# A minibinder for the tryptophan-rich face of a Cytophagales redoxin

A loop tryptophan, set immediately before a pair of closely spaced cysteines, marked the binding site on this target, a redoxin family protein from Cytophagales. Two more tryptophans and several charged residues lay around it. All structures and effects below came from computational prediction, and none was confirmed by experiment.

Target sequence: MKKSLITLTLLFLIAGFCNAQNQPVPDYVTKQQFPDSVSQMQLTTTTGAKVTLEEILKKHQGKKVFLDFWASWCKDCLAGMPDLKKLISKTDGKVDYVFLSLDRNEEQWLSALEKYELVGDHYWLNQGWKNELTNYINLDWIPRYLILDEEGNVIMPKAIEAKDKRVEALLLK

Starting binder, 65 residues: QELELSEEDKEFARQYAGQFIRYQPENAEEMTDEQLYQYFKEHHPGMFVNKYEYLAVRQIVKELQ

In the starting model, the binder's first helix lay against target W73, W129 and W141 and reached K75 and D76. A binder loop and the third helix met target R104, with Q108 beside the loop. Each candidate was made from, and compared with, the best design so far, called the parent. Changes always refer to binder residues.

## The first helix and the loop around W73

Candidate 1, G18E+Q19R+M47G, was a far poorer predicted binder than the starting design. In the first helix, G18 had only grazed target F17 and W141, while Q19 had rested on W73 and W141 and hydrogen-bonded to the backbone of I142. Loop residue M47 had also covered W73. The candidate could not be placed with confidence. New charges beside the tryptophans and the missing methionine side chain were both plausible causes.

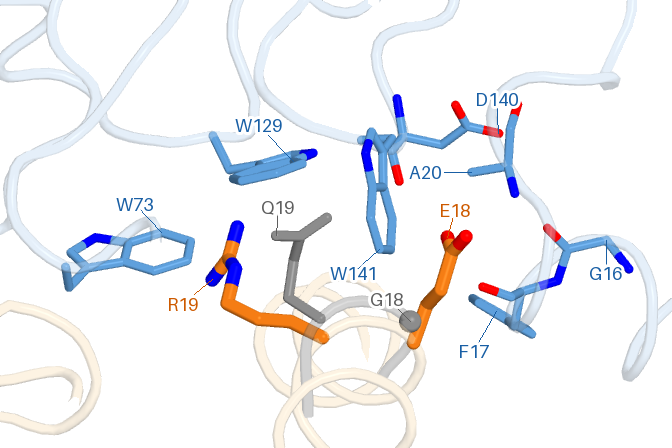
Q19R and G18E laid onto the parent's pose near target F17, W73, W129 and W141, with old side chains gray, new ones orange and target residues blue. Here and below, any dashes link polar atoms that lie close in one sampled model; the text goes by what most predictions agree on, which may be fewer bonds.

Candidate 2, R14K+L64M, left predicted binding about the same. R14 in the first helix had brushed target F17, and L64 at the end of the third helix had leaned on it. Neither replacement kept a steady contact, although binder R22 gained packing against target D76. These contacts with F17 appeared dispensable, and the parent was kept.

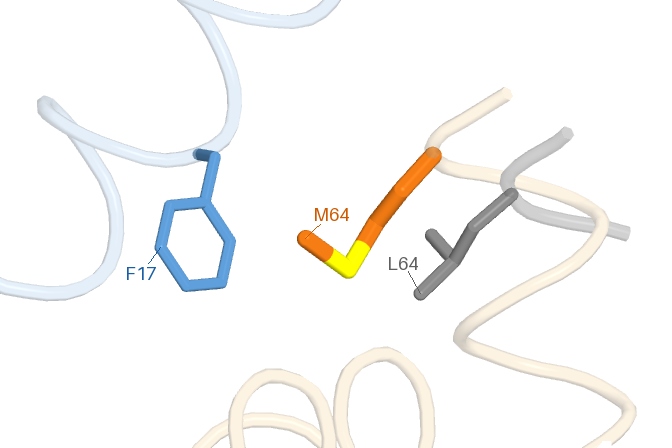
L64M beside target F17.

Candidate 3, Q15H+P45V+G46W, was predicted to bind much more weakly. Q15 in the first helix had lain against target W129. In the loop, the backbone of P45 had hydrogen-bonded to Q108, and G46 had sat close to W73, R104 and Q108. No reliable pose emerged. Proline and glycine both shape a backbone, so replacing them may have distorted the loop, but the three changes could not be separated here.

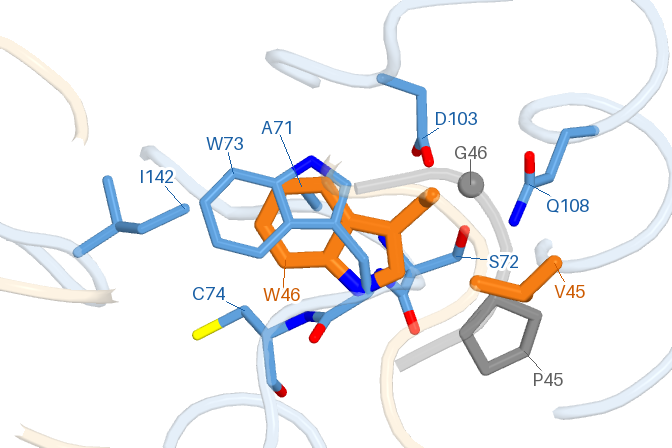
G46W and P45V laid onto the parent's pose near target W73, C74 and Q108.

With I21W+M47V, candidate 4 was also a much poorer predicted binder. I21 in the first helix had made no consistent target contact, whereas M47 had covered target W73, and the new complex was too uncertain to interpret. A short, branched valine might not have reached the indole ring, or the bulky tryptophan might have obstructed the helix.

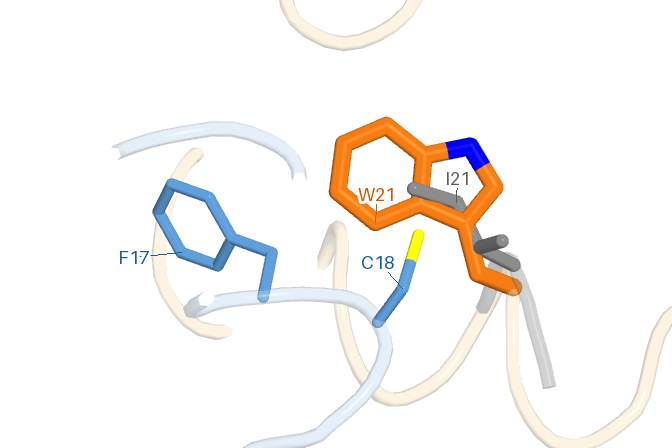
I21W laid onto the parent's pose near target F17 and C18.

Candidate 5 combined Q15R+G18E+Q19R and was predicted to bind far more weakly. These changes put charged side chains along the face of the first helix that had met target W129, W73 and W141, and no convincing pose remained. G18E and Q19R had also been in candidate 1, which cast suspicion on that pair without distinguishing between them.

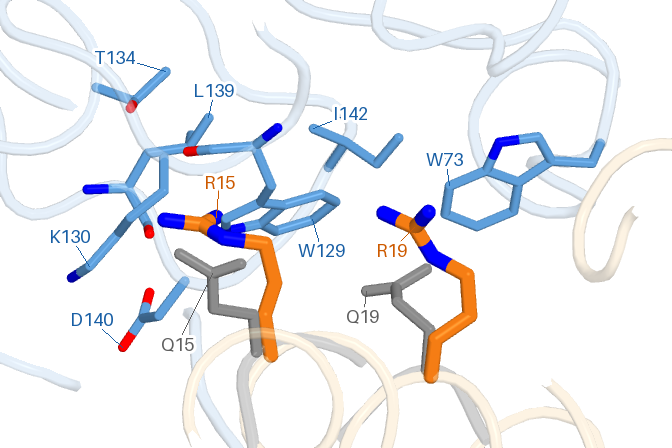
Q19R and Q15R laid onto the parent's pose near target W73, W129, K130 and I142.

Candidate 6, Q15H alone, was a better predicted binder and became the parent. Like the glutamine, the histidine lay against target W129. Neighboring binder Y16 gained a hydrogen bond to W129, and R22 gained packing against D76. A flat imidazole ring may have fitted the indole better and helped seat the helix. The result also pointed to the loop changes as the likely problem in candidate 3.

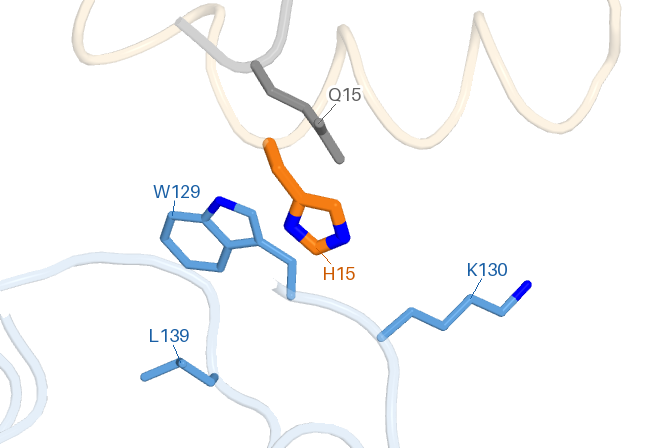
Q15H beside target W129, K130 and L139.

## The charged flanks and the helix edge

Candidate 7 carried E53K and was predicted to bind far more weakly than the new parent. E53, in the third helix, had formed a salt bridge with target R104. With lysine there, the binder had no trustworthy position on the target. Because this change stood alone, the loss belonged to it, most likely because an attraction to the arginine had become a repulsion.

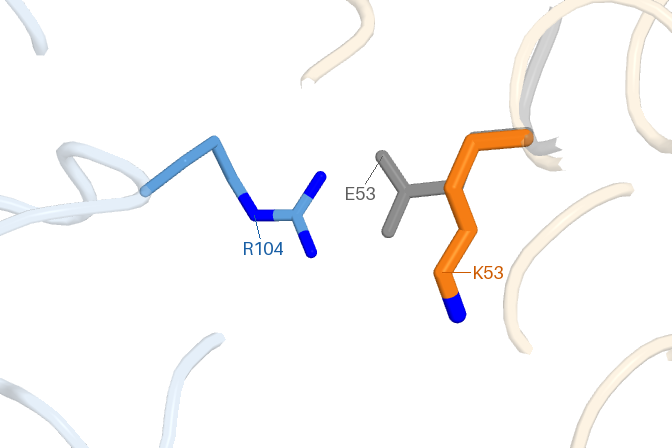
E53K laid onto the parent's pose beside target R104.

R14F+R22E made candidate 8 a much poorer predicted binder. Both positions lay in the first helix. R14 had been marginal, but R22 had formed a salt bridge with target D76 and lain against W141, a natural role for an arginine between an acid and an aromatic ring. No dependable pose was found. Placing glutamate opposite D76 was the likelier cause, though R14F was not tested separately.

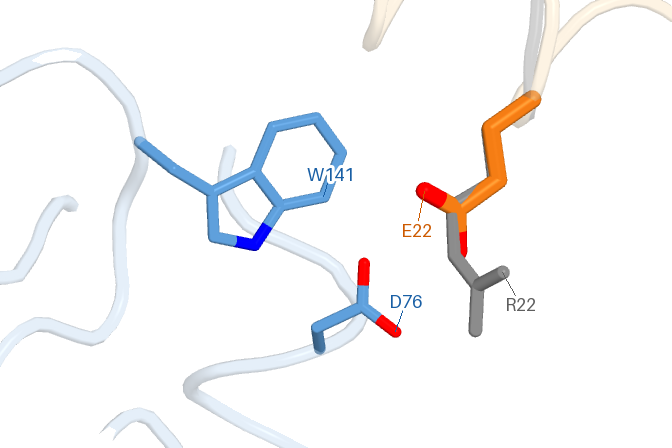
R22E laid onto the parent's pose near target D76 and W141.

Candidate 9, Q19L+I21Y, was likewise predicted to bind much more weakly, and its pose was uncertain. Leucine could offer a nonpolar surface to target W73 and W141, but its side chain could not reproduce the hydrogen bonding of glutamine beside the I142 backbone. I21 had only skimmed target L13, and the larger tyrosine might have crowded that edge. Either change could have been responsible.

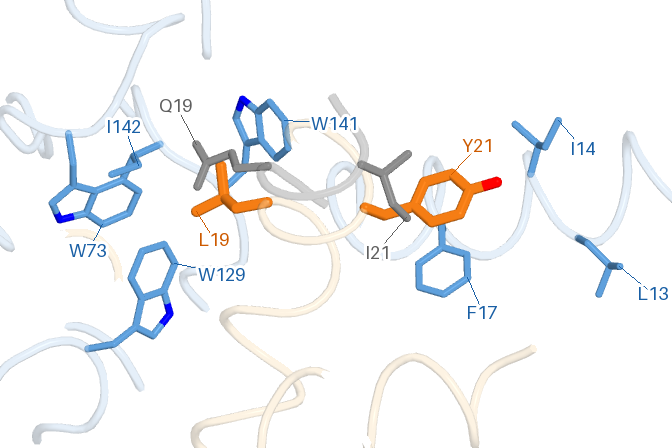
Q19L and I21Y with target L13, F17, W73, W141 and I142.

Candidate 10 paired I21Y+E53D and proved a far poorer predicted binder, again without a credible pose. Aspartate kept the negative charge but was one methylene shorter, perhaps too short for the salt bridge to target R104. However, every candidate with an aromatic residue at binder position 21 had fared badly, always alongside another change, so a strict need for glutamate was not established.

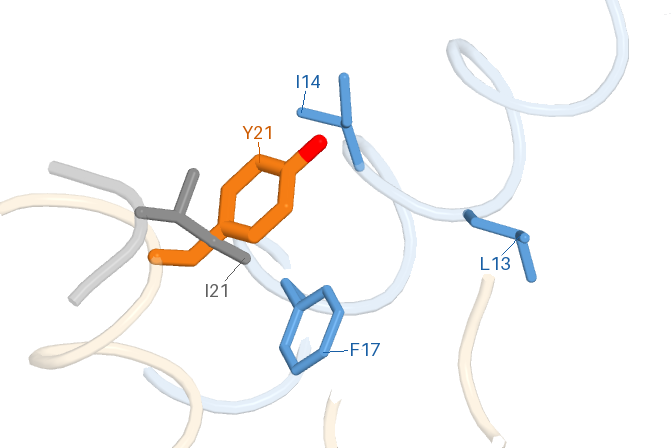
I21Y near target L13, I14 and F17.

For candidate 11, L64Q, predicted binding was essentially unchanged, and the parent stayed. Near the binder's C terminus, leucine had made only glancing contact with target F12 and F17, and glutamine made none that persisted. As with L64M, the position seemed to contribute little.

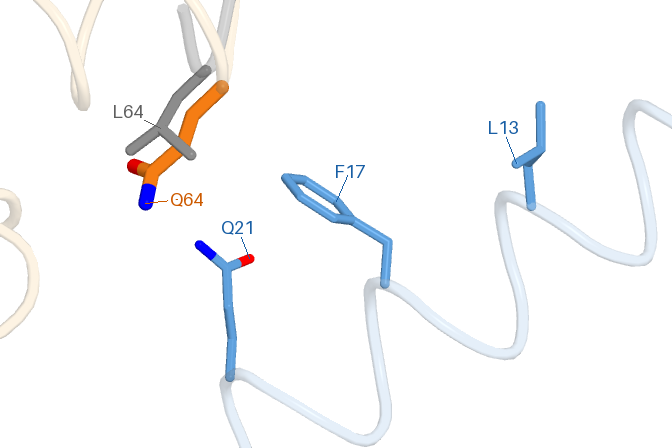
L64Q near target L13, F17 and Q21.

Candidate 12, V49T, was neither a better nor a poorer predicted binder and was not carried forward. Both valine and threonine at this loop position rested against target R104. The two have nearly the same shape, which suggested that filling the space mattered more than polarity.

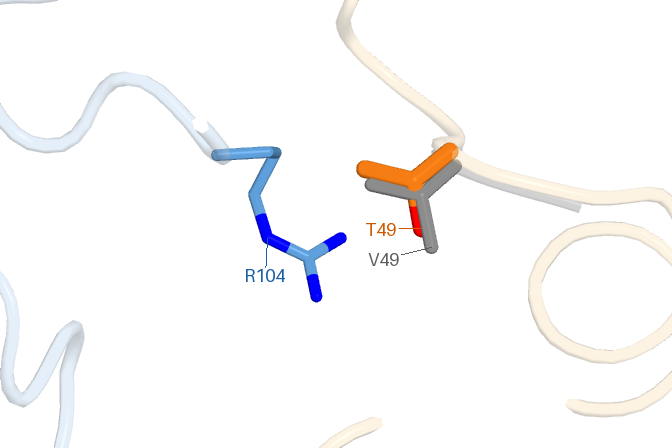
V49T beside target R104.

## The tryptophan cluster

Candidate 13, Q19R alone, was predicted to bind far more weakly. Glutamine had fitted between target W73 and W141 while bonding to the I142 backbone, and arginine gave no well-defined complex. Arginine often lies favorably on tryptophan, but here it was probably too long, or its charge too costly to bury. This change alone could have accounted for candidates 1 and 5, leaving the effect of G18E unknown.

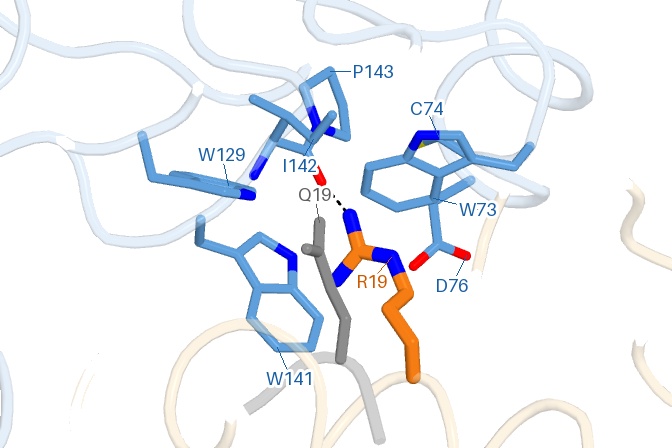
Q19R among target W73, W129, W141 and I142.

Y16R+G18L made candidate 14 a much poorer predicted binder. Y16 had spanned target W73 and W129 and hydrogen-bonded to the latter, while G18 had made only faint contact with F17 and W141. The binder could no longer be positioned reliably. Loss of the tyrosine ring was a reasonable explanation, although the added bulk at position 18 might have contributed.

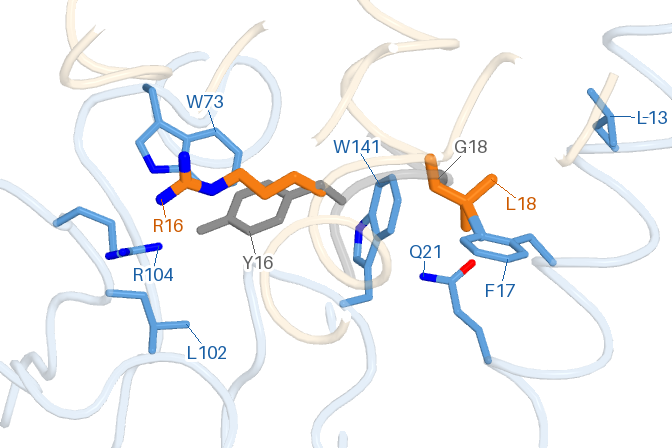
Y16R and G18L with target F17, W73, L102, R104 and W141.

Candidate 15, G18P+Q19H+H43N, was predicted to bind more tightly and became the parent. P18 now rested on target W141, which glycine had scarcely reached. H19 kept the contacts with W73 and W141 and the hydrogen bond to the I142 backbone, and added packing against W129 and I142. At the end of the second helix, N43 lightly touched K75, where H43 had made no steady contact. Binder Y23 also gained packing against D76.

Histidine may have suited position 19 because it was compact, unlike arginine, and could hydrogen-bond, unlike leucine. Proline usually strains a helix, but here its ring offered a small nonpolar surface to the indole. None of the three changes was isolated, so the gain belonged to the set.

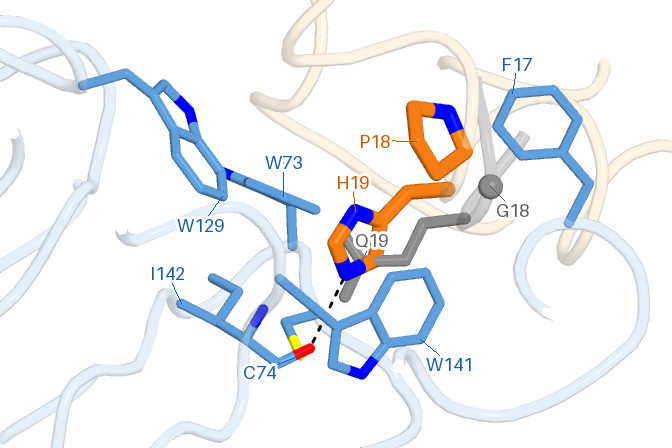
Q19H and G18P among target W73, W129, W141 and I142.

Candidate 16, P18L+M47L, was a poorer predicted binder than this parent. L18 still lay on target W141, and L47 kept both the packing on W73 and a backbone hydrogen bond to R104. The losses appeared elsewhere: binder I21 left target F17, and Y23 no longer lay against W73 and C74. One or both leucines may have shifted the first helix, even though their own contacts survived.

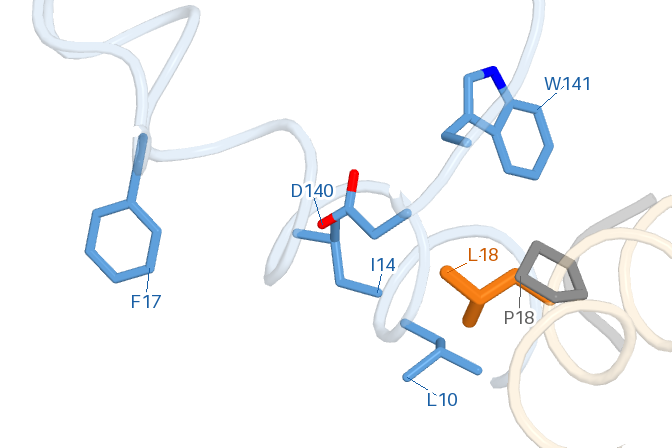
P18L near target F17, D140 and W141.

## The binder loop and the rim of the site

Candidate 17, P45G+V49I, was predicted to bind about as tightly as the parent, which was retained. G45 preserved the backbone hydrogen bond to target Q108, and I49 still rested on R104. Packing of binder Y23 on D76 and of L64 on F17 disappeared without evident cost. The loop apparently did not require proline to hold that backbone bond.

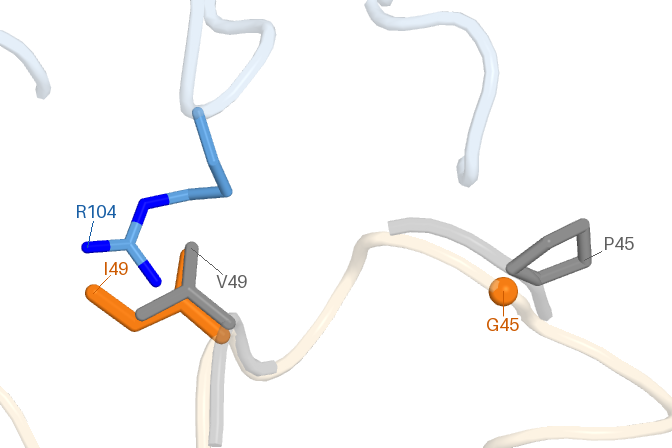
P45G and V49I, with target R104.

Candidate 18, E11R+P45I, was predicted to bind much more weakly. Early in the first helix, E11 had formed a salt bridge with target K130. Arginine still touched that lysine but brought a like charge close to it. I45 lost the backbone bond to Q108 and only grazed S72, W73 and Q108, while binder I21 lost contact with F17. Both the repulsion and the disturbed loop could have mattered. Like valine in candidate 3, isoleucine branches next to the backbone and may have fitted this loop poorly.

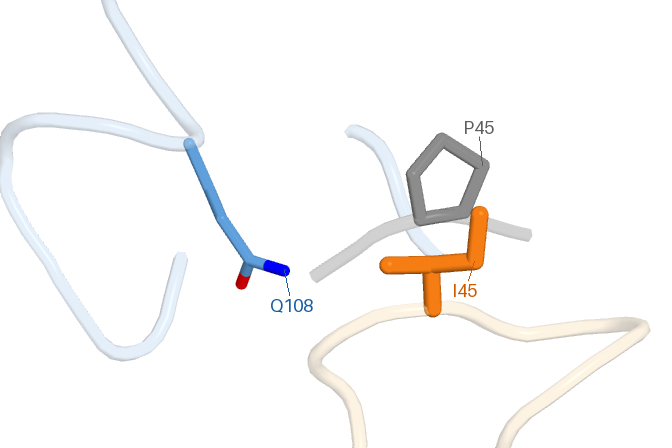
P45I beside target Q108.

With H44N+L64Q, candidate 19 was a better predicted binder and replaced the parent. In the loop, H44 had lain against target K75, whereas N44 hydrogen-bonded to the backbone of W73. Q64 merely brushed F17, on which leucine had rested. Since L64Q alone had been neutral in an earlier parent, the gain probably came from the asparagine, whose short amide is well suited to pairing with an exposed backbone.

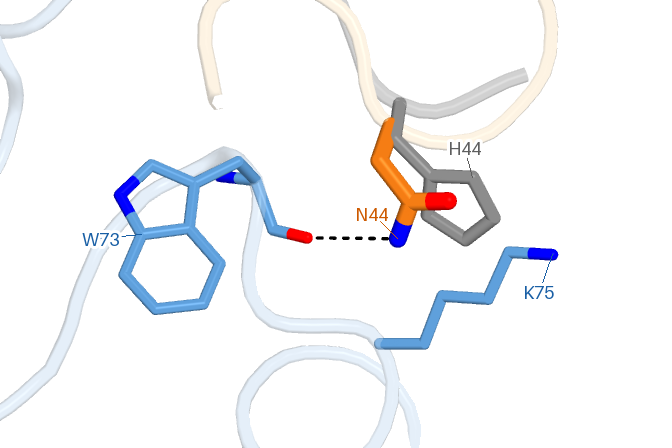
H44N near target W73 and K75.

## The interface as a whole

Candidate 19 was the best design overall, carrying Q15H+G18P+Q19H+H43N+H44N+L64Q. It was a far better predicted binder than the starting design, and its interface was modelled with confidence.

Final binder: QELELSEEDKEFARHYAPHFIRYQPENAEEMTDEQLYQYFKENNPGMFVNKYEYLAVRQIVKEQQ

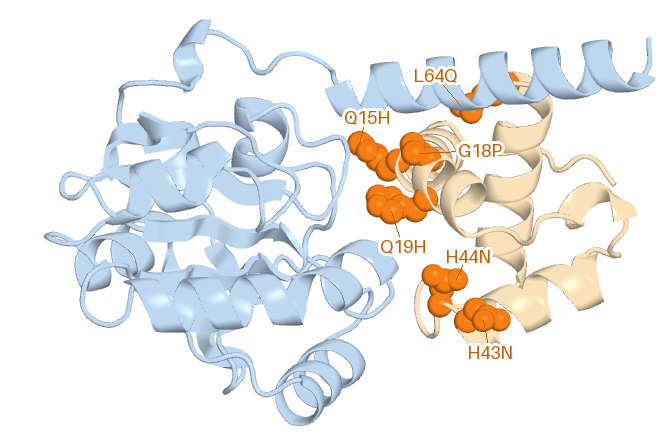
The whole final complex, with the target pale blue, the binder pale orange and the side chains that differ from the start shown as orange spheres.

The predictions favored compact rings against target W73, W129 and W141. Binder H15 and Y16 covered W129, P18 met W141, and H19 touched all three tryptophans while bonding to the I142 backbone. Y23, which was never varied, lay along target W73 to D76. In the loop, the favored arrangement had a small amide at position 44, proline or glycine at 45 with its backbone bonded to Q108, and methionine at 47 over W73.

Around this center, the models favored opposite charges: binder E11 with target K130, R22 with D76, and E53 with R104. Position 49 accepted valine, threonine or isoleucine, and position 64 mattered little. The clearest changes to avoid were arginine at 19 and lysine at 53, each of which sharply weakened predicted binding alone. Charge reversal at 11 or 22, loss of Y16, leucine at 18 or 19, aromatics at 21, and branched or bulky residues at 45 and 46 were also disfavored, though only ever in combination with other changes.